Client: My target is a gamma carbonic anhydrase family protein from Peptostreptococcaceae: MIKSFCGIEPQIEESVYVSESADIIGKVKIGKNSSVWYNAVVRGDDEEIIIGENTNIQDGSVLHGEEKTIIGNNVTVGHRAIVHGAKIGDNSLIGMGAIVLDGAEIGEHCLVGAGALVTSNKKFEDGMLIIGSPAKAIRPLTDEEKKNLEKSADLYVKTAEEHK

My starting design is a 66-residue minibinder: SELSDEELSEQFYNIADLYKVYRDRNGKESPEAKELFMSMEAYAEYFEDTNPEIAEKFLKVIKELS

Predicted starting complex, target first:
Amino acid sequence: MIKSFCGIEPQIEESVYVSESADIIGKVKIGKNSSVWYNAVVRGDDEEIIIGENTNIQDGSVLHGEEKTIIGNNVTVGHRAIVHGAKIGDNSLIGMGAIVLDGAEIGEHCLVGAGALVTSNKKFEDGMLIIGSPAKAIRPLTDEEKKNLEKSADLYVKTAEEHK
Amino acid sequence: SELSDEELSEQFYNIADLYKVYRDRNGKESPEAKELFMSMEAYAEYFEDTNPEIAEKFLKVIKELS
């Protein structure tokens, strides 16, 4: 469902796919060609949530936080991931079941591996492979790995058209 | 809280099982299969310096699933 909170309505671009079972509440902005998948929750009832263009918020994922949650362009937030009060740079991928906590900053073209825990206020530079609990950057991504992140986001834009 | 080597290993094997599902259903070039495979590789690399025996086990699984 799409719901206002305290008189503030989500601002969702017309091209965005919002699944029937997704919940989007309050102070939320979603850019062109992005998608919010089944049972995902985007709850902007505390701080603002901003989602860029061509970004996919996959099934069962949660966006919320006591700080602003800012998701860039061409980002994939994998199945059942949690991004809570954090900033995710363009072209990054948050792996399935990963958790990114308040004040954390993930650069551009990063991979946060499936199941990783990025603890509060942790900051990672552009182009890093990040895993663990607590997460750490283990090396830069290769050019091919960066291209795979971009392809994933692009394919989800096309996949969303099939679900409309 | 920190996960032990054993708990991180369980995450790797769960990721591998899920990779097989997406690979078999959607092909290994599908977005989810690629993401999961990259995550598996990251877990193996995580252990290369800290627990090489675990890393070697993970690399064997990765080779078999390739």

How does it sit?

Consultant: It has two helices and no reliably predicted position on the target. All structures and binding outcomes here are computed, not measured. Each candidate is built on and compared with the incumbent, the best design so far. Residues numbered up to 66 are the binder's; higher numbers are the target's.

Client: Take S39T and A42G, in helix 2, where neither old residue has dependable contacts. Does this candidate bind more tightly?

Consultant: Yes, by prediction, and it becomes the incumbent. Thr39 rests against target Gly113 and Ala114, hydrogen bonding to the latter's backbone, while Gly42 grazes Leu129, Ile131 and Ile138. Small residues may let the helix approach closely, though neither mutation is tested alone.

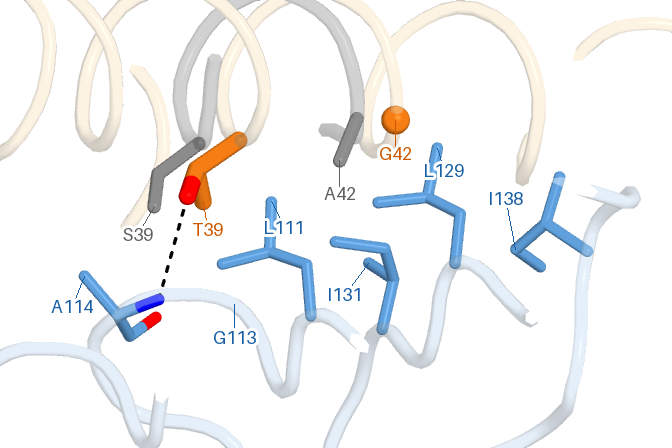
S39T and A42G near target Gly113, Ala114 and Ile131, with old side chains gray, new ones orange and target residues blue. Throughout, dashed lines are the polar contacts of just the one model drawn; the text follows the consensus of the predictions, so the two can differ.

Client: Q11S and L36K replace helix 1's Gln11, which brushes target Gly115, and helix 2's Leu36, which lies against Met96. Is this a better binder?

Consultant: They are predicted to be on par, so the incumbent stays. Ser11 makes no lasting contact and Lys36 only skims Met96. New contacts from Pro31 and Glu35 may offset the losses.

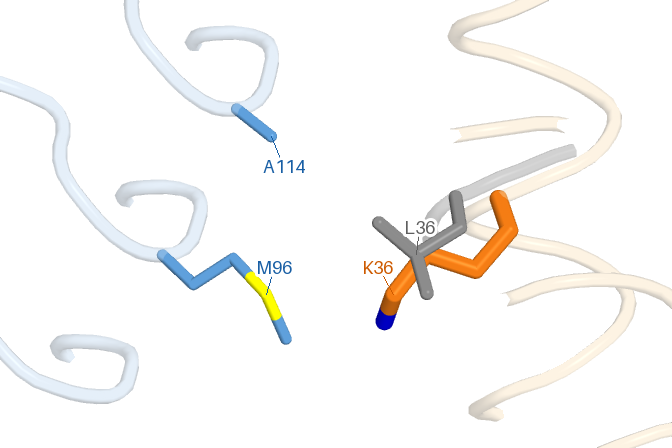
L36K beside target Met96 and Ala114.

Client: Q11L changes Gln11 too, and E41Y replaces a helix 2 glutamate near the target's like-charged Glu145. Which way does binding go?

Consultant: Predicted binding deteriorates. Neither new residue holds a contact, although Tyr43 gains a hydrogen bond to the Gly132 backbone. Removing a repulsion ought to help, so the contacts leave this unexplained.

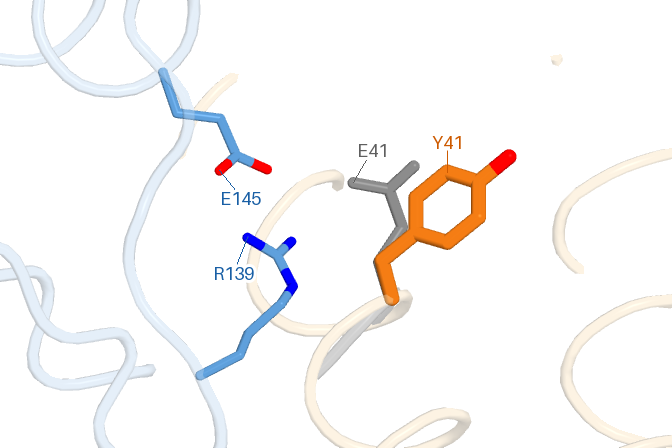
E41Y near target Arg139 and Glu145.

Client: In helix 1, Ile15 lightly touches target Ala114. Does I15Q improve binding?

Consultant: No, modelled binding declines, and the binder's placement becomes uncertain. Despite its slight contact, this position may need a hydrophobic side chain to support the helices' arrangement.

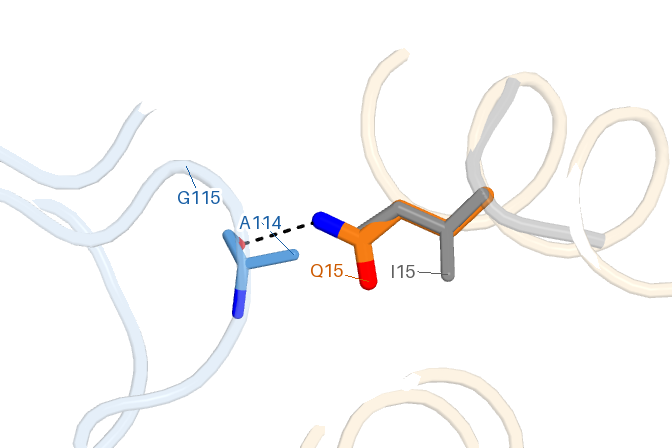
I15Q by target Ala114 and Gly115.

Client: Met38, in helix 2, leans on target Leu111 and Glu145. What's the verdict on M38I?

Consultant: Favorable: stronger predicted binding, and a new incumbent. Ile38 keeps both partners and adds Leu129, while Glu41 forms a salt bridge with Arg139. Pro31 also shifts toward Asn148 and Lys151. A branched hydrophobic side chain probably fits the two target leucines more snugly.

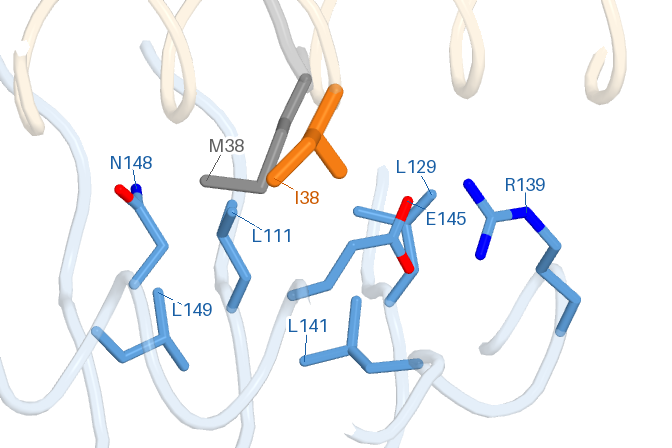
M38I among target Leu111, Leu129 and Glu145.

Client: Leu3, in the N-terminal loop, lies against target Ser133, and their backbones hydrogen bond. Which direction does binding move with L3F?

Consultant: Downward, in the prediction. Phe3 keeps both interactions, but Tyr43 loses a hydrogen bond to the Ala114 backbone. The rigid ring may disturb how the binder sits.

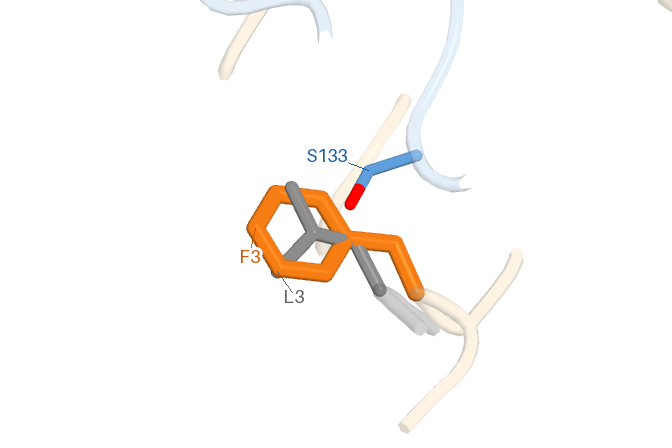
L3F against target Ser133.

Client: Tyr22, in helix 1, just reaches target His79. Does Y22G bind more tightly?

Consultant: Yes, it is expected to, and it is carried forward. Gly22 has no steady partner, and Lys34 no longer sits close to the target's positive Lys151. Losing the ring might ease the fit, but the contacts offer little explanation.

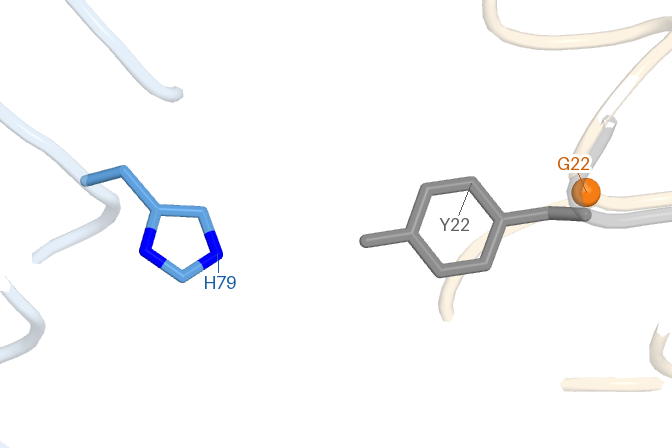
Y22G near target His79.

Client: Consider K34E with E35H, in helix 2. Lys34 forms a salt bridge with target Glu144 and touches Asn148; Glu35 lies on Leu93 and Leu111. Is this a better binder?

Consultant: No, a poorer one by prediction. His35 keeps both leucines and Glu34 hydrogen bonds to Asn148, but the salt bridge goes, as does Pro31's backbone bond to Asn148. Reversing the charge near Glu144 may contribute.

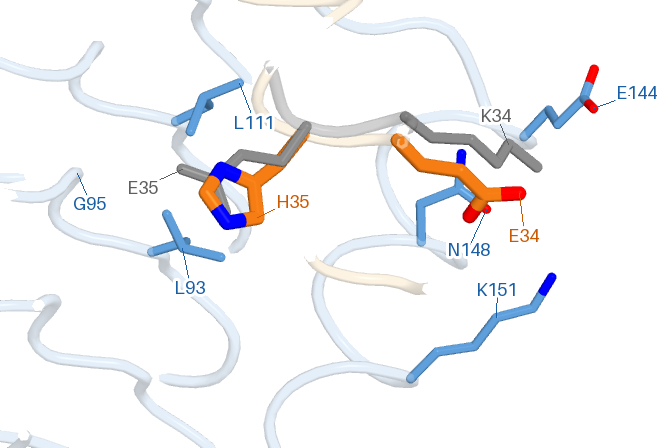
K34E and E35H near target Leu93, Leu111, Glu144 and Asn148.

Client: Now pair L3F with L8I. Leu3 still holds target Ser133, while Leu8, in helix 1, grazes Gly132 and Ser133. How does binding change?

Consultant: Computed binding deteriorates. Phe3 retains its contacts, Ile8 brushes only Ser133, and Ser1 loses its backbone hydrogen bond to Ser133. L3F was unfavorable alone, so Ile8 need not be responsible.

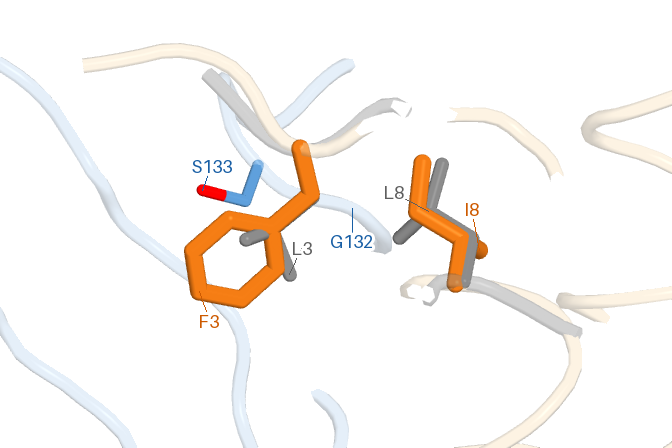
L3F and L8I beside target Gly132 and Ser133.

Client: Phe47, in helix 2, has no regular target contact. Does F47M improve binding?

Consultant: No, predicted binding is on a par, and the incumbent stands. Met47 also stays clear of the target, which probably explains the tolerance. Tyr46 gains a hydrogen bond to the Pro134 backbone without evident benefit.

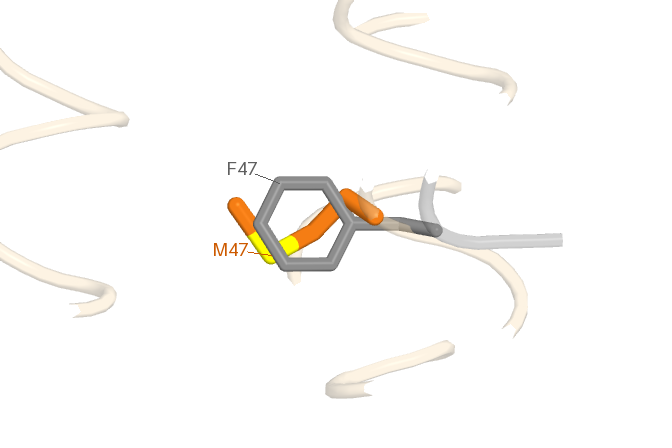
F47M, with no target residue close enough to draw.

Client: What's the verdict on E2D, L3M, E35S and F47M together? Glu2 touches target Pro134, Leu3 holds Ser133, Glu35 covers Leu93 and Leu111, and Phe47 has no partner.

Consultant: Favorable: binding is modelled as stronger, and the incumbent takes all four. Asp2 forms a salt bridge with Lys136, Met3 lies along Gly132 and Ser133, and Ser35 hydrogen bonds to Asn148. Met47 remains unengaged. The new polar pairings may outweigh lost backbone bonds to Ser133 and Ala114, but no single mutation can be credited.

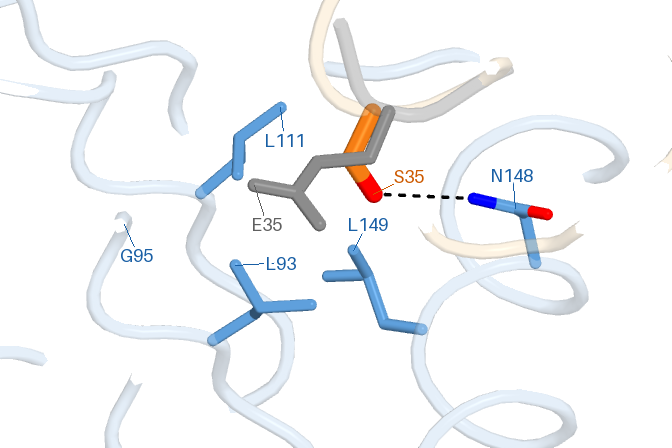
E35S among target Leu93, Leu111 and Asn148.

Client: Take P31G, K34R, S35A and E45M, all in helix 2. Pro31 touches target Lys151, Ser152 and Leu155. Its backbone and Ser35 hydrogen bond to Asn148, while Lys34 and Glu45 form salt bridges with Glu144 and Arg139, respectively. Where does binding move?

Consultant: Downward, as modelled. Gly31 merely skims Ser152, Arg34 touches Asn148, Ala35 meets Leu93 and Leu111, and Met45 rests on Ile138 and Arg139. Those hydrogen bonds and salt bridges all vanish, and nonpolar contact apparently cannot compensate.

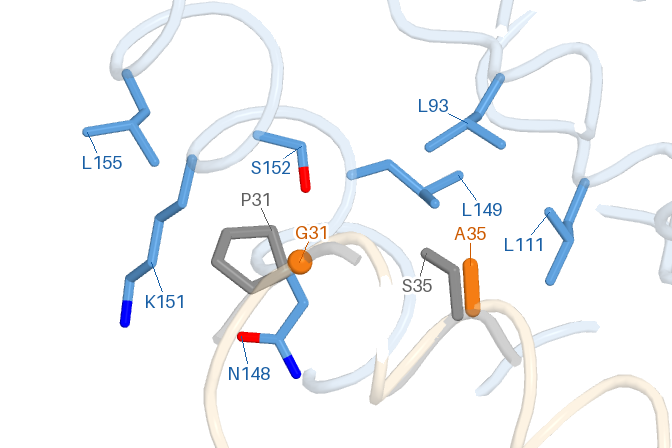
P31G and S35A near target Leu111, Asn148 and Ser152.

Client: With E41W and E45K, the old glutamates are the one near target Glu145 and the one paired with Arg139. Is binding tighter?

Consultant: No, it is predicted to be far weaker. Trp41 finds no steady partner, and Lys45 lies against Ile138 and Arg139. Replacing a salt bridge with neighboring positive charges is a plausible cause, though Trp41 may share responsibility.

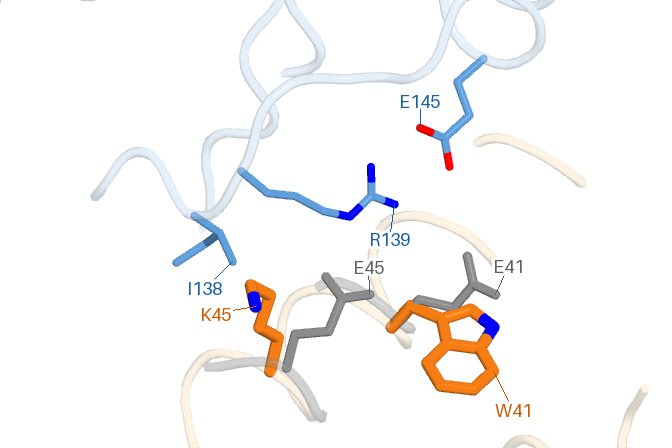
E41W and E45K near target Ile138, Arg139 and Glu145.

Client: P31T and S35F replace the proline lying on the target's helix and the serine bonded to Asn148. Is this a better binder?

Consultant: No, a much poorer one in the prediction. Thr31 touches only Ser152. Phe35 reaches Leu93, Leu111, Asn148, Leu149 and Ser152, yet both hydrogen bonds to Asn148 disappear, and Met3, Leu18 and Lys34 lose contacts. The ring may wedge the proteins apart.

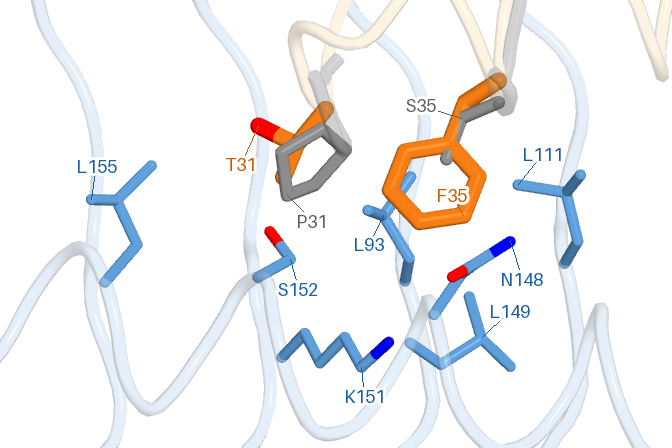
P31T and S35F among target Leu93, Leu111, Asn148 and Ser152.

Client: Met3 lies on target Gly132 and Ser133, and Ile38 on Leu111, Leu129 and Glu145. Which way does binding go with M3F and I38T?

Consultant: Expected binding deteriorates. Phe3 shifts to Ser133 and Pro134. Thr38 keeps the same neighbors but offers the leucines less hydrophobic surface. Either mutation could be responsible.

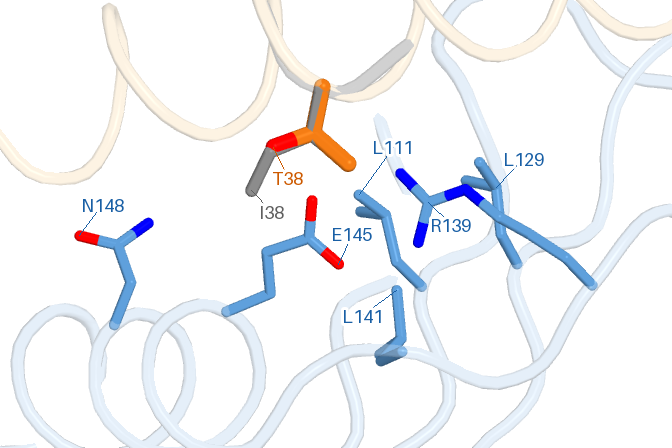
I38T among target Leu111, Leu129 and Glu145.

Client: In helix 1, Asn14 has no steady partner and Ile15 grazes target Ala114. Do N14R and I15V improve binding?

Consultant: Yes, computed binding improves, giving a new incumbent. Both positions keep their contact pattern, so the effect may be indirect. Glu32 now touches Met96 and Tyr43 hydrogen bonds to the Gly132 backbone, although Lys34 loses its salt bridge and approaches Lys151.

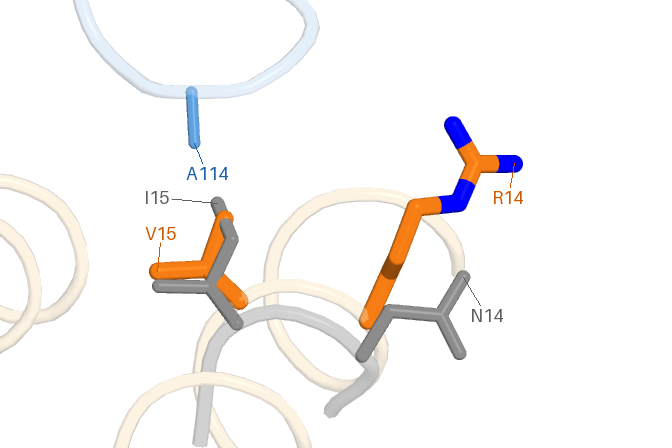
N14R and I15V near target Ala114.

Client: What's the verdict on M3H, replacing the methionine along target Gly132 and Ser133?

Consultant: Unfavorable: weaker predicted binding. His3 touches Ser133 and Pro134 and hydrogen bonds to their backbones, but it leaves Gly132, and Tyr46 loses Lys136. As with phenylalanine, a ring seems less suitable here than an aliphatic chain.

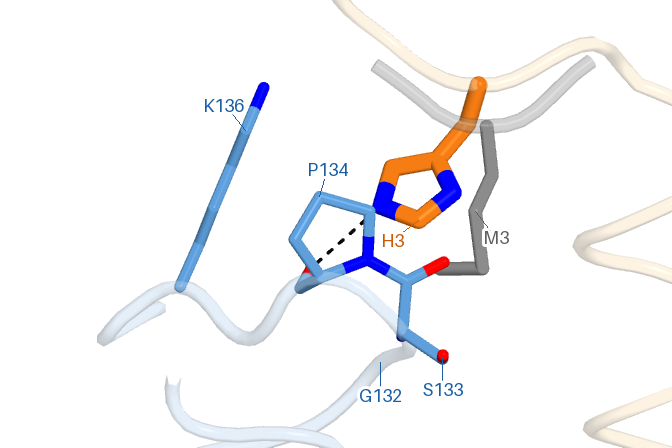
M3H beside target Gly132, Ser133 and Pro134.

Client: Consider M3A, P31G, E32Q and G42T. Met3 holds the target's Ser133 loop, Pro31 its helix and Glu32 its Met96, while Gly42 skims Leu129, Ile131 and Ile138. Where does binding move?

Consultant: Sharply downward by prediction, with no trustworthy placement left. Trimming two contact residues while enlarging Gly42 could both loosen and crowd the interface, but the effects cannot be separated.

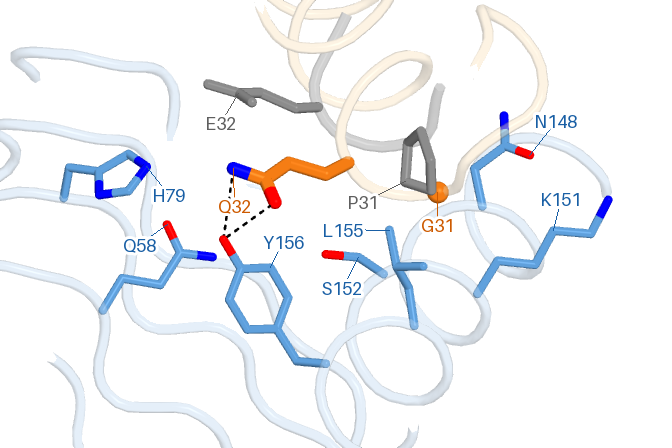
P31G and E32Q near target His79, Asn148, Ser152 and Leu155.

Client: Ile38 sits against target Leu111, Leu129 and Glu145. Does I38N bind more tightly?

Consultant: No, less tightly, as modelled. Asn38 hydrogen bonds to Glu145 but abandons both leucines. Lys34 regains its salt bridge, and Tyr46 trades packing for a hydrogen bond with Lys136. These polar gains apparently cannot replace the hydrophobic fit.

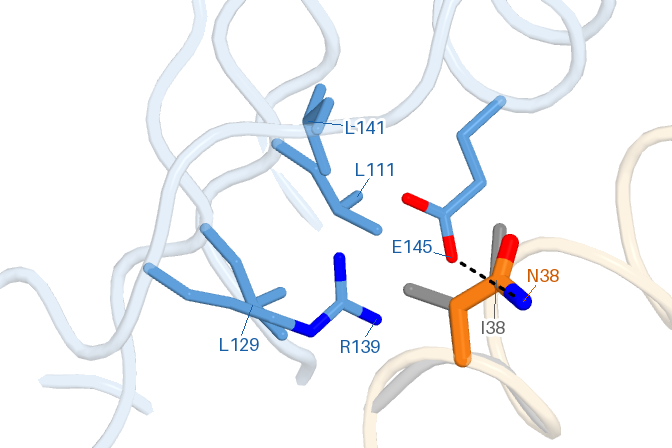
I38N near target Leu111, Leu129 and Glu145.

Client: Which design is best overall?

Consultant: The incumbent carrying E2D, L3M, N14R, I15V, Y22G, E35S, M38I, S39T, A42G and F47M. It has a confidently modelled interface and is predicted to bind far better than the start: SDMSDEELSEQFYRVADLYKVGRDRNGKESPEAKSLFITMEGYAEYMEDTNPEIAEKFLKVIKELS

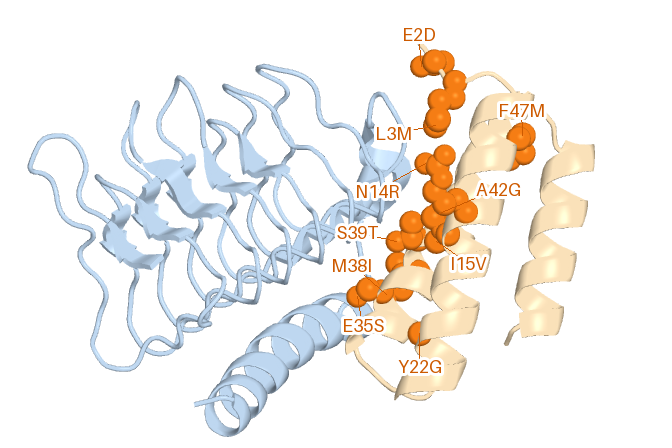
The final complex, target pale blue and binder pale orange, with side chains that differ from the start as orange spheres.

Client: What does this target want from a binder?

Consultant: The predictions favor an interface carried by helix 2, most clearly with hydrophobic Ile38 against target Leu111 and Leu129. Grouped mutations also support Pro31 on the target's helix, small polar Ser35 at Asn148, Thr39 by Gly113, minimal bulk at 42 and acidic Glu45 opposite Arg139. Tyr43 and Tyr46, never varied, cover Ile131 and its surroundings, while Leu18 and Glu32 meet Met96. Elsewhere, the predictions favor an aliphatic chain at 3, a hydrophobic residue at 15 and glycine over tyrosine at 22.

They disfavor rings at 3, glutamine at 15 and polar residues at 38. With less certainty, they also argue against bulky aromatics at 35 or 41, positive charge at 45 and replacing Pro31.